# Fitting a minibinder to the strands and loop of a DUF3211 protein

A leucine sits on a loop between two strands of the target, a DUF3211 domain-containing protein from Acidianus. Beside it runs a largely hydrophobic stretch of sheet, flanked by a glutamate and an aspartate. A 63-residue minibinder was modelled with its second and third helices against this surface.

Target sequence: MKEVQLNVKHEVEVVLELFSDPDFALPRIIPGYESHTGKDTFQVIGVLGLYPYIMEGRVFKGSVIKYVFRMIDGLKGAGNIEISSIENSIKFLVDYEGDSKSMFESSFEKGIKKLSKSINEDIRLERIKRKI

Starting binder: NEEEELIRRIMEEFIKIVKENPGMSIEEKLKALLRLALRKGLRDPRVIYKLLKFARDVLLAQQ

The two are predicted to dock like this:
């Protein structure tokens, strides 16, 4: 399990709403993400390290947003990502169980830290697109 | 069939990319293949996964 926080320059409620949408969240939070299909139930295809994979999962939307998933091809494992707010930040918790736990969780942490460079512009553009 | 011909064209272009970019890591090559496959219209995730697995195995054998 790893915890990482992301500072944002937008209202945390708006940011959480965006992260509850798999179309916004999956490309930004799933290590090795390249493409997905579906909505609240989804399938991701990606490459992490030397491992191509297919992941299936779903999102549970509430005061805490929870992505629950399993690998159906490639990597072996299952996990979840919880997304919540703390003060002016977004808190991410990743818990992955499988052969590549350390690689998955480290890649997740690095990916969230990298988001800080682009996330505020991403949110700005998405708010314009969605008129929120 | 049309899918087999599409896969053949994808692999021909992928081989060219690899030859023209010798500094790419295996991970970078696999991501490039995945993006190429999607761009060329391959849609079935299982077919894409099998293609990537095959390419990974070939690339690892060449090390």
């Amino acid at each position: 399990m790893k915890e990482v926080q992301l500072n944002v320059k937008h209202e945390v409620e708006v940011v959480l709403e965006l992260f509850s949408d798999p179309d916004f969240a999956l490309p930004r939070i799933i290590p090795g993400y390249e493409s997905h299909t579906g909505k609240d139930t989804f399938q991701v295809i990606g490459v992490l390290g030397l491992y191509p994979y297919i992941m299936e999962g779903r999102v549970f939307k509430g005061s805490v947003i929870k992505y629950v998933f399993r690998m159906i091809d490639g990597l072996k494992g299952a996990g979840n990502i919880e997304i919540s707010s703390i003060e002016n930040s977004i808190k991410f918790l990743v818990d992955y169980e499988g052969d590549s736990k350390s690689m998955f969780e480290s890649s997740f942490e690095k990916g969230i830290k990298k988001l800080s460079k682009s996330i505020n512009e991403d949110i700005r553009l998405e708010r314009i697109k969605r008129k929120i | 069939n049309e899918e087999e011909e599409l896969i053949r064209r994808i692999m021909e272009e992928f081989i060219k990319i690899v030859k023209e970019n010798p500094g790419m890591s295996i991970e970078e090559k696999l991501k490039a293949l995945l993006r190429l496959a999607l761009r060329k219209g391959l849609r079935d995730p299982r077919v894409i996964y099998k293609l990537l697995k095959f390419a990974r195995d070939v690339l690892l054998a060449q090390q």

Each step made one or two changes to the best design so far. All structures and shifts in binding described here were computed, and none was measured.

## Helix 2 and the acidic flank

Step 1 combined L30->M and L38->N in the binder's helix 2, and the variant was predicted to bind more weakly than the starting design. Methionine kept the leucine's contacts with target V47 and L50 and also reached P52. Asparagine replaced packing against target S35 with a hydrogen bond. The new contacts did not explain the decline, and neither change could be blamed separately.

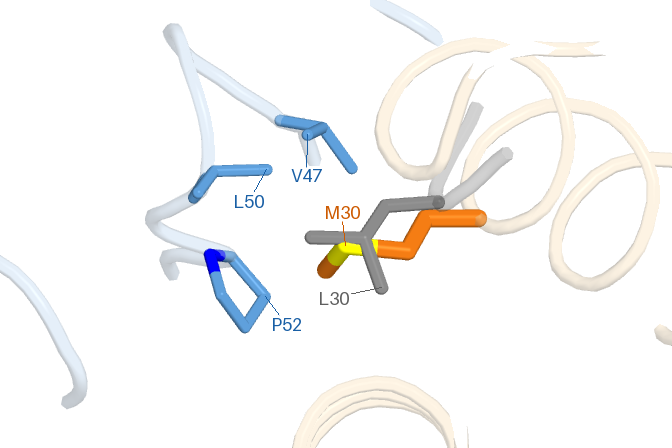
L30->M beside target V47, L50 and P52, with the old side chain in gray, the new one in orange and the target's residues in blue. Here and below, any dashes link polar atoms that lie close in one sampled model; some don't hold up in repeat predictions, and the text doesn't count them.

Step 2 made R35->Y in the same helix, and the binder was expected to attach far less firmly. The arginine had lain against target E34 and formed a salt bridge with it. With tyrosine, the binder could not be placed reliably. A neutral ring cannot replace a charge pair, which may account for the loss.

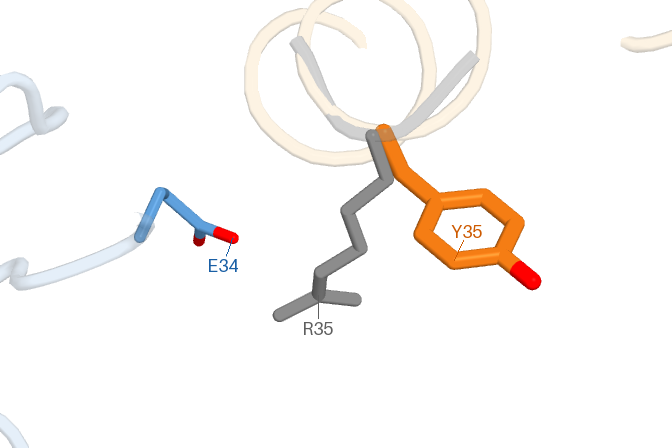
R35->Y next to target E34.

## The helices across the sheet

Step 3 paired L34->R in helix 2 with Y49->N in helix 3. Relative to the start, the pair was predicted to bind far worse. Binder L34 had covered target E34, I45 and G46. Binder Y49 had spread over target P52, Y53, I54, D73 and G74, hydrogen bonding to the G74 backbone. No dependable complex emerged, perhaps because both changes put polar groups against nonpolar surface.

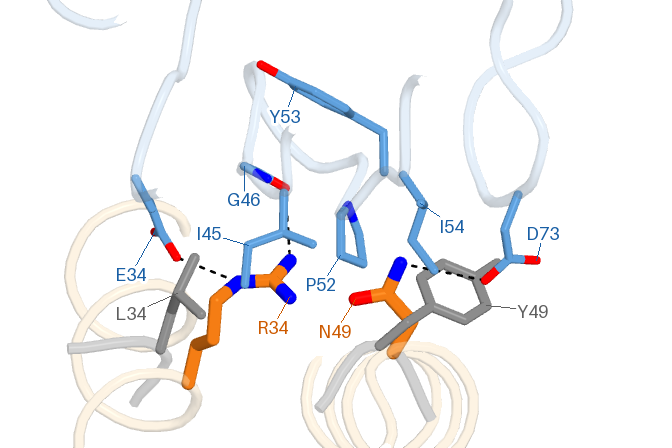
Y49->N and L34->R among target E34, I45, G46, P52, Y53, I54 and D73.

Step 4 put I48->K in helix 3, and with it in place, modelled binding was far worse. The isoleucine had rested on target I45, whereas the lysine variant had no clear position on the target. The cost of stripping water from a charge to seat it on a hydrophobic side chain was a likely cause.

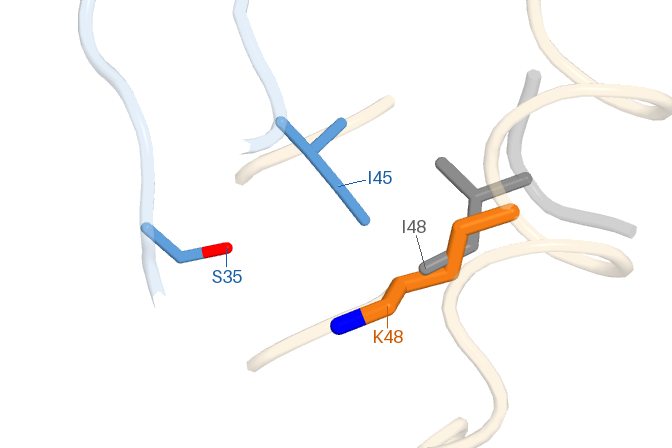
I48->K near target S35 and I45.

In step 5, the Y49->K variant was predicted to show much weaker binding. Lysine still touched target I54 and formed a salt bridge with D73, but it lost P52, Y53 and G74, including the backbone hydrogen bond. Binder I48 also came away from target I45. A new charge pair was apparently a poor trade for the ring's broad packing.

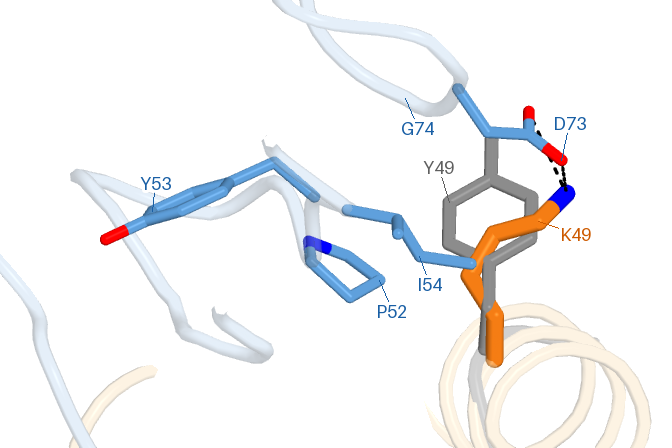
Y49->K with target P52, Y53, I54, D73 and G74.

## Around the leucine loop

Step 6 introduced I26->F near the beginning of helix 2, and the binder was expected to hold on less firmly. Both side chains leaned on target L50, the loop leucine, and binder K31 even gained a salt bridge to target E34. The ring may have fitted awkwardly, but the contacts gave no clear reason.

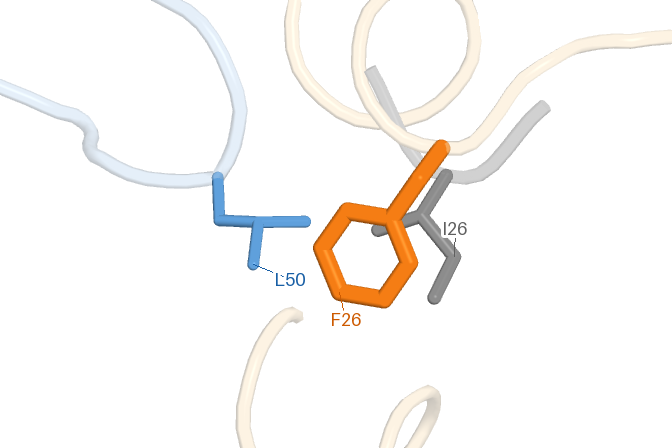
I26->F against target L50.

Step 7 tried E27->D next door, which was predicted to bind worse than the start. Glutamate had packed against target G49 and hydrogen bonded to its backbone, while aspartate only grazed G49 and L50. The two acids carry the same charge, so the shorter reach was the probable cause.

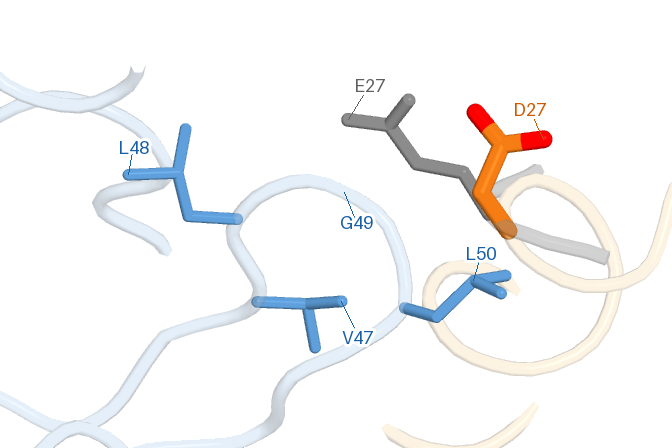
E27->D beside target V47, L48, G49 and L50.

Step 8 joined L30->M with L52->F in helix 3, and with both in place, computed binding fell sharply. Binder L30 had touched target V47 and L50, and binder L52 had met target P52. The variant gave no trustworthy arrangement. A bulky ring might have crowded the proline, though that change was never tested alone.

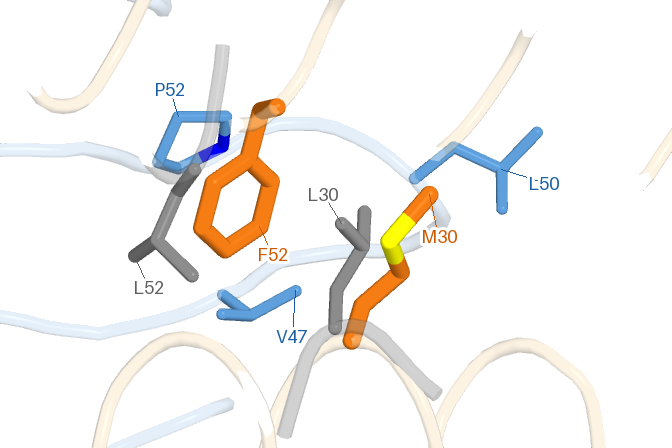
L52->F and L30->M around target V47, L50 and P52.

## The hydrophobic strands

In step 9, the I48->M variant was predicted to bind more weakly. Methionine stayed on target I45, but binder Y49 lost touch with target Y53. Since lysine had fared much worse here, the position seemed to suit a nonpolar side chain, with branched isoleucine preferred to a long, flexible one.

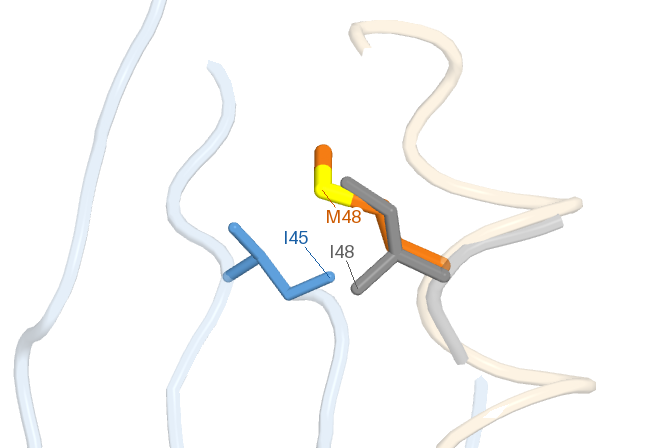
I48->M against target I45.

Step 10 made L34->E in helix 2 and R46->K in helix 3. Carrying both, the binder was expected to attach far less firmly. The leucine had covered target E34, I45 and G46, and the arginine had formed a salt bridge with target D73. No reliable complex was found. Lysine preserves the positive charge, so suspicion fell on placing an acid beside target E34, although the two effects were not separated.

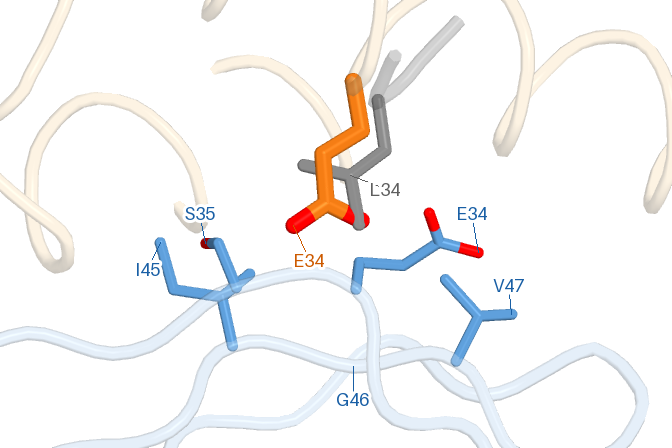
L34->E with target E34, S35, I45, G46 and V47.

Step 11 was K53->F in helix 3, which was predicted to bind worse than the start. Old and new side chains alike only brushed target P52, while binder R56 gained a hydrogen bond to the target's L50 backbone. The ring found little to pack against, and the contacts left the decline unexplained.

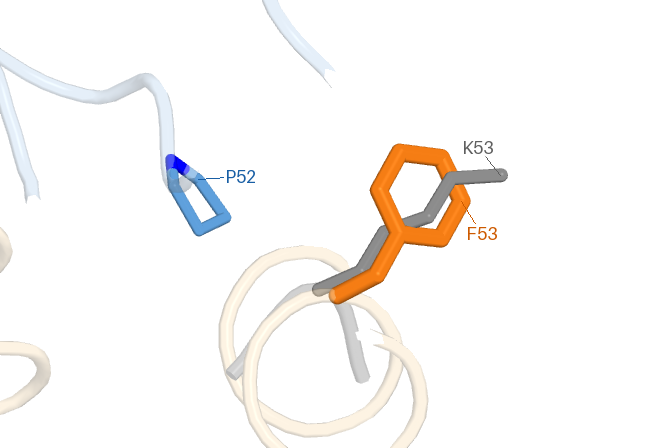
K53->F near target P52.

With Y49->D in place at step 12, modelled binding was far worse. Tyrosine had spanned the patch from target P52 to G74, but the aspartate variant could not be positioned with confidence. A short acid would plausibly leave that surface uncovered while repelling target D73.

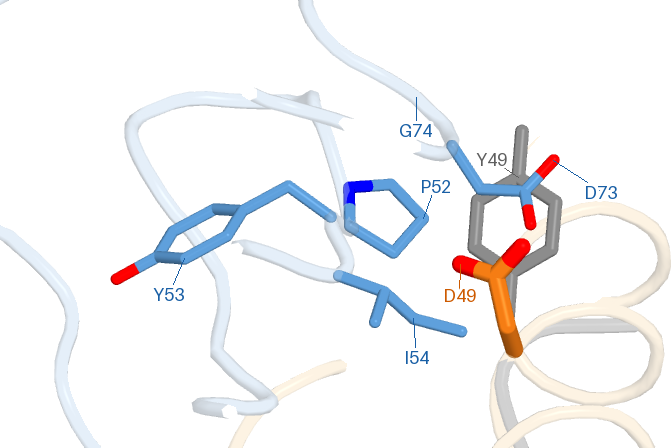
Y49->D laid onto the earlier design's pose, with target P52, Y53, I54, D73 and G74.

Step 13 combined M24->L, in a binder loop, with L52->V, and the variant was predicted to bind more strongly than the start. Binder position 24 made no lasting contact with the target before or after. Valine kept the packing on target P52, and binder R56 gained a hydrogen bond to the target's L50 backbone.

The smaller side chain may have let helix 3 settle more comfortably. However, neither change was isolated, and the same hydrogen bond had appeared in less favored variants. Both changes were carried forward as the best design so far.

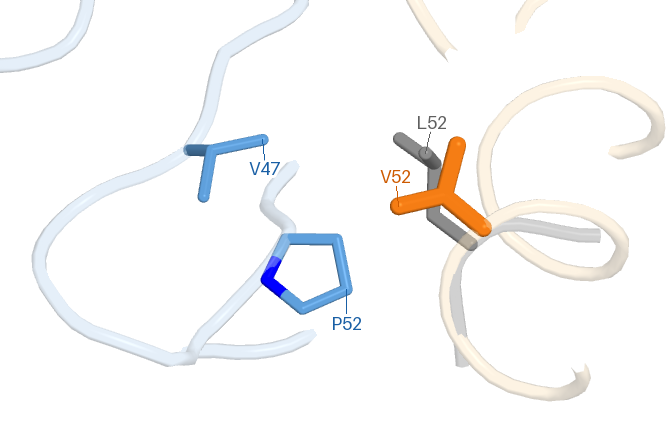
L52->V beside target V47 and P52.

## The sheet around target S35 and I45

Step 14 added L34->H, and the binder was expected to attach far less firmly than the best design so far. Histidine kept contact with target E34 and I45 and hydrogen bonded to S35, but lost G46. Every polar replacement at binder position 34 had now accompanied a large drop, suggesting that leucine's nonpolar fit mattered more than an extra hydrogen bond.

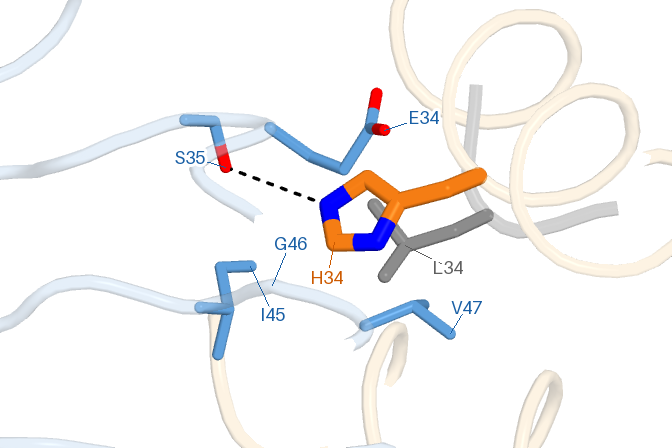
L34->H with target E34, S35, I45, G46 and V47.

Step 15 made P45->F near the beginning of helix 3. Relative to the best design so far, it was predicted to bind far better. Proline had touched target I45 and I54. Phenylalanine kept those and extended across S35, H36, T37, Q43 and V44, while binder R46 gained packing on target I54. The ring appeared to cover a stretch of sheet beyond proline's reach. This change was carried forward too.

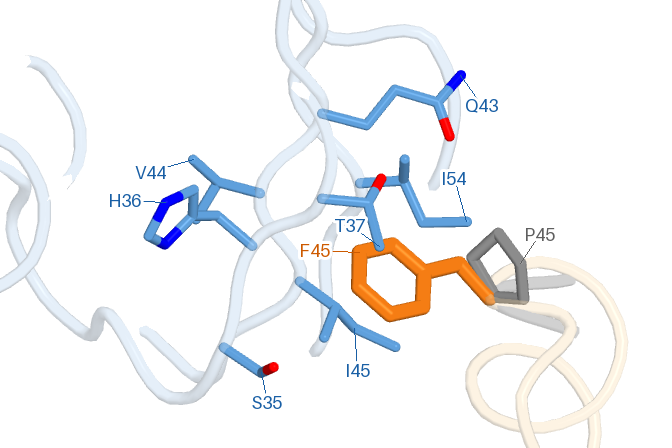
P45->F over target S35, H36, T37, Q43, V44, I45 and I54.

## The aromatic contacts and the loop edge

With Y49->F in place at step 16, computed binding was about the same. Phenylalanine retained the packing on target P52, Y53, I54, D73 and G74 but gave up the hydrogen bond to G74. This suggested that the ring did most of the work and the hydroxyl little. The best design so far kept its tyrosine.

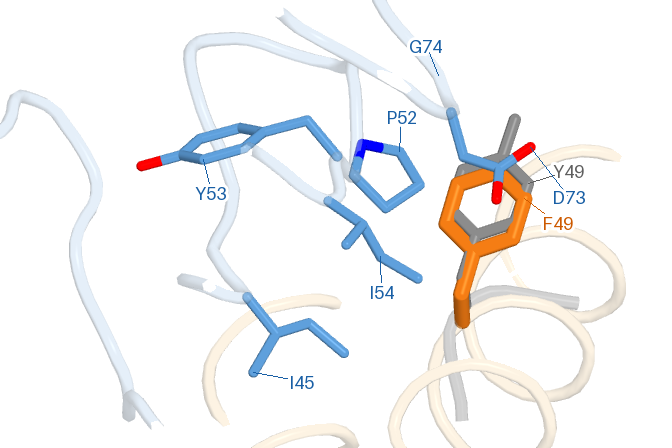
Y49->F among target I45, P52, Y53, I54, D73 and G74.

In step 17, the I26->V variant was predicted to bind on par with the best design so far. Valine, one carbon smaller, still met target L50. A compact, branched side chain seemed sufficient where phenylalanine had fared worse. Isoleucine stayed.

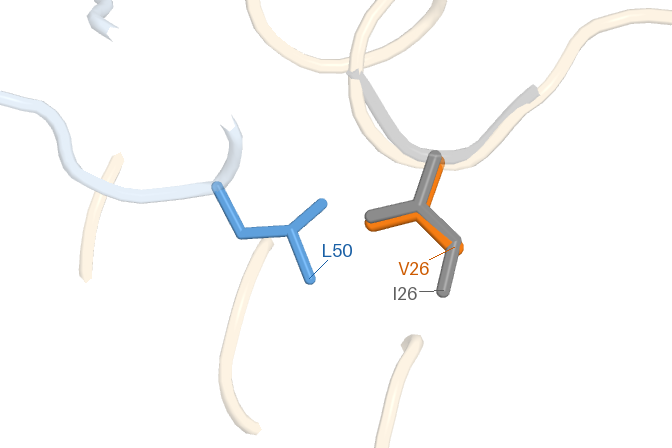
I26->V against target L50.

Step 18 brought R35->A together with F45->W, and the binder was expected to attach less firmly. Alanine lost the salt bridge and scarcely reached target E34. Tryptophan covered the same target residues as phenylalanine, although binder R46 lost target I54 and binder Y49 lost target Y53. The missing charge pair would fit with step 2, but the larger ring may also have contributed.

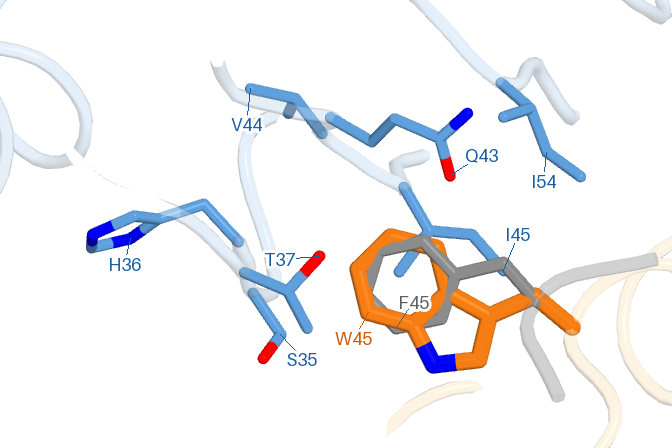
F45->W over target S35, H36, T37, Q43, V44, I45 and I54.

## The whole interface

The best design overall came from step 15 and carried M24->L, P45->F and L52->V. It was predicted to bind far better than the start, and its interface was modelled with confidence.

Final binder: NEEEELIRRIMEEFIKIVKENPGLSIEEKLKALLRLALRKGLRDFRVIYKLVKFARDVLLAQQ

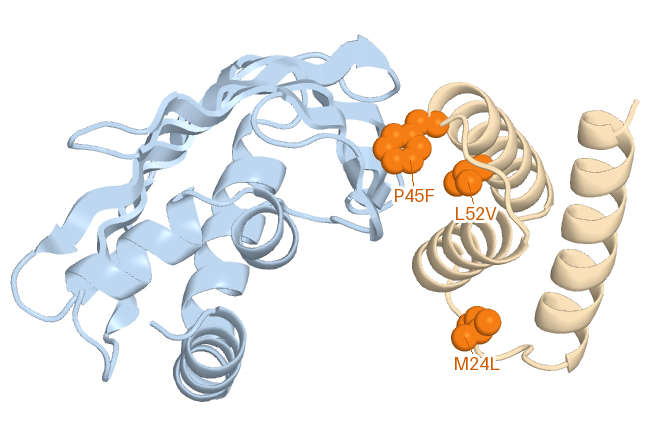
The final complex, with the target in pale blue, the binder in pale orange and the side chains that differ from the start as orange spheres.

The predictions favored a binder that laid aromatic rings across the target's sheet. Phenylalanine at binder position 45 covered the strands around target S35 and I45, and either tyrosine or phenylalanine at 49 covered the patch around target I54. Aliphatic side chains completed the binder's face: leucine at 34, isoleucine at 48, and isoleucine or valine at 26. Valine at 52 was favored too, though tested only together with leucine at 24.

At the edges, the favored design kept binder R35 and R46 opposite target E34 and D73, and a glutamate at binder position 27 long enough to reach the loop. The predictions went against polar or charged residues at binder positions 34, 48 and 49, even when they made a new hydrogen bond or salt bridge. They also went against adding rings indiscriminately, since variants with one at binder position 26, 35, 52 or 53 all fared worse.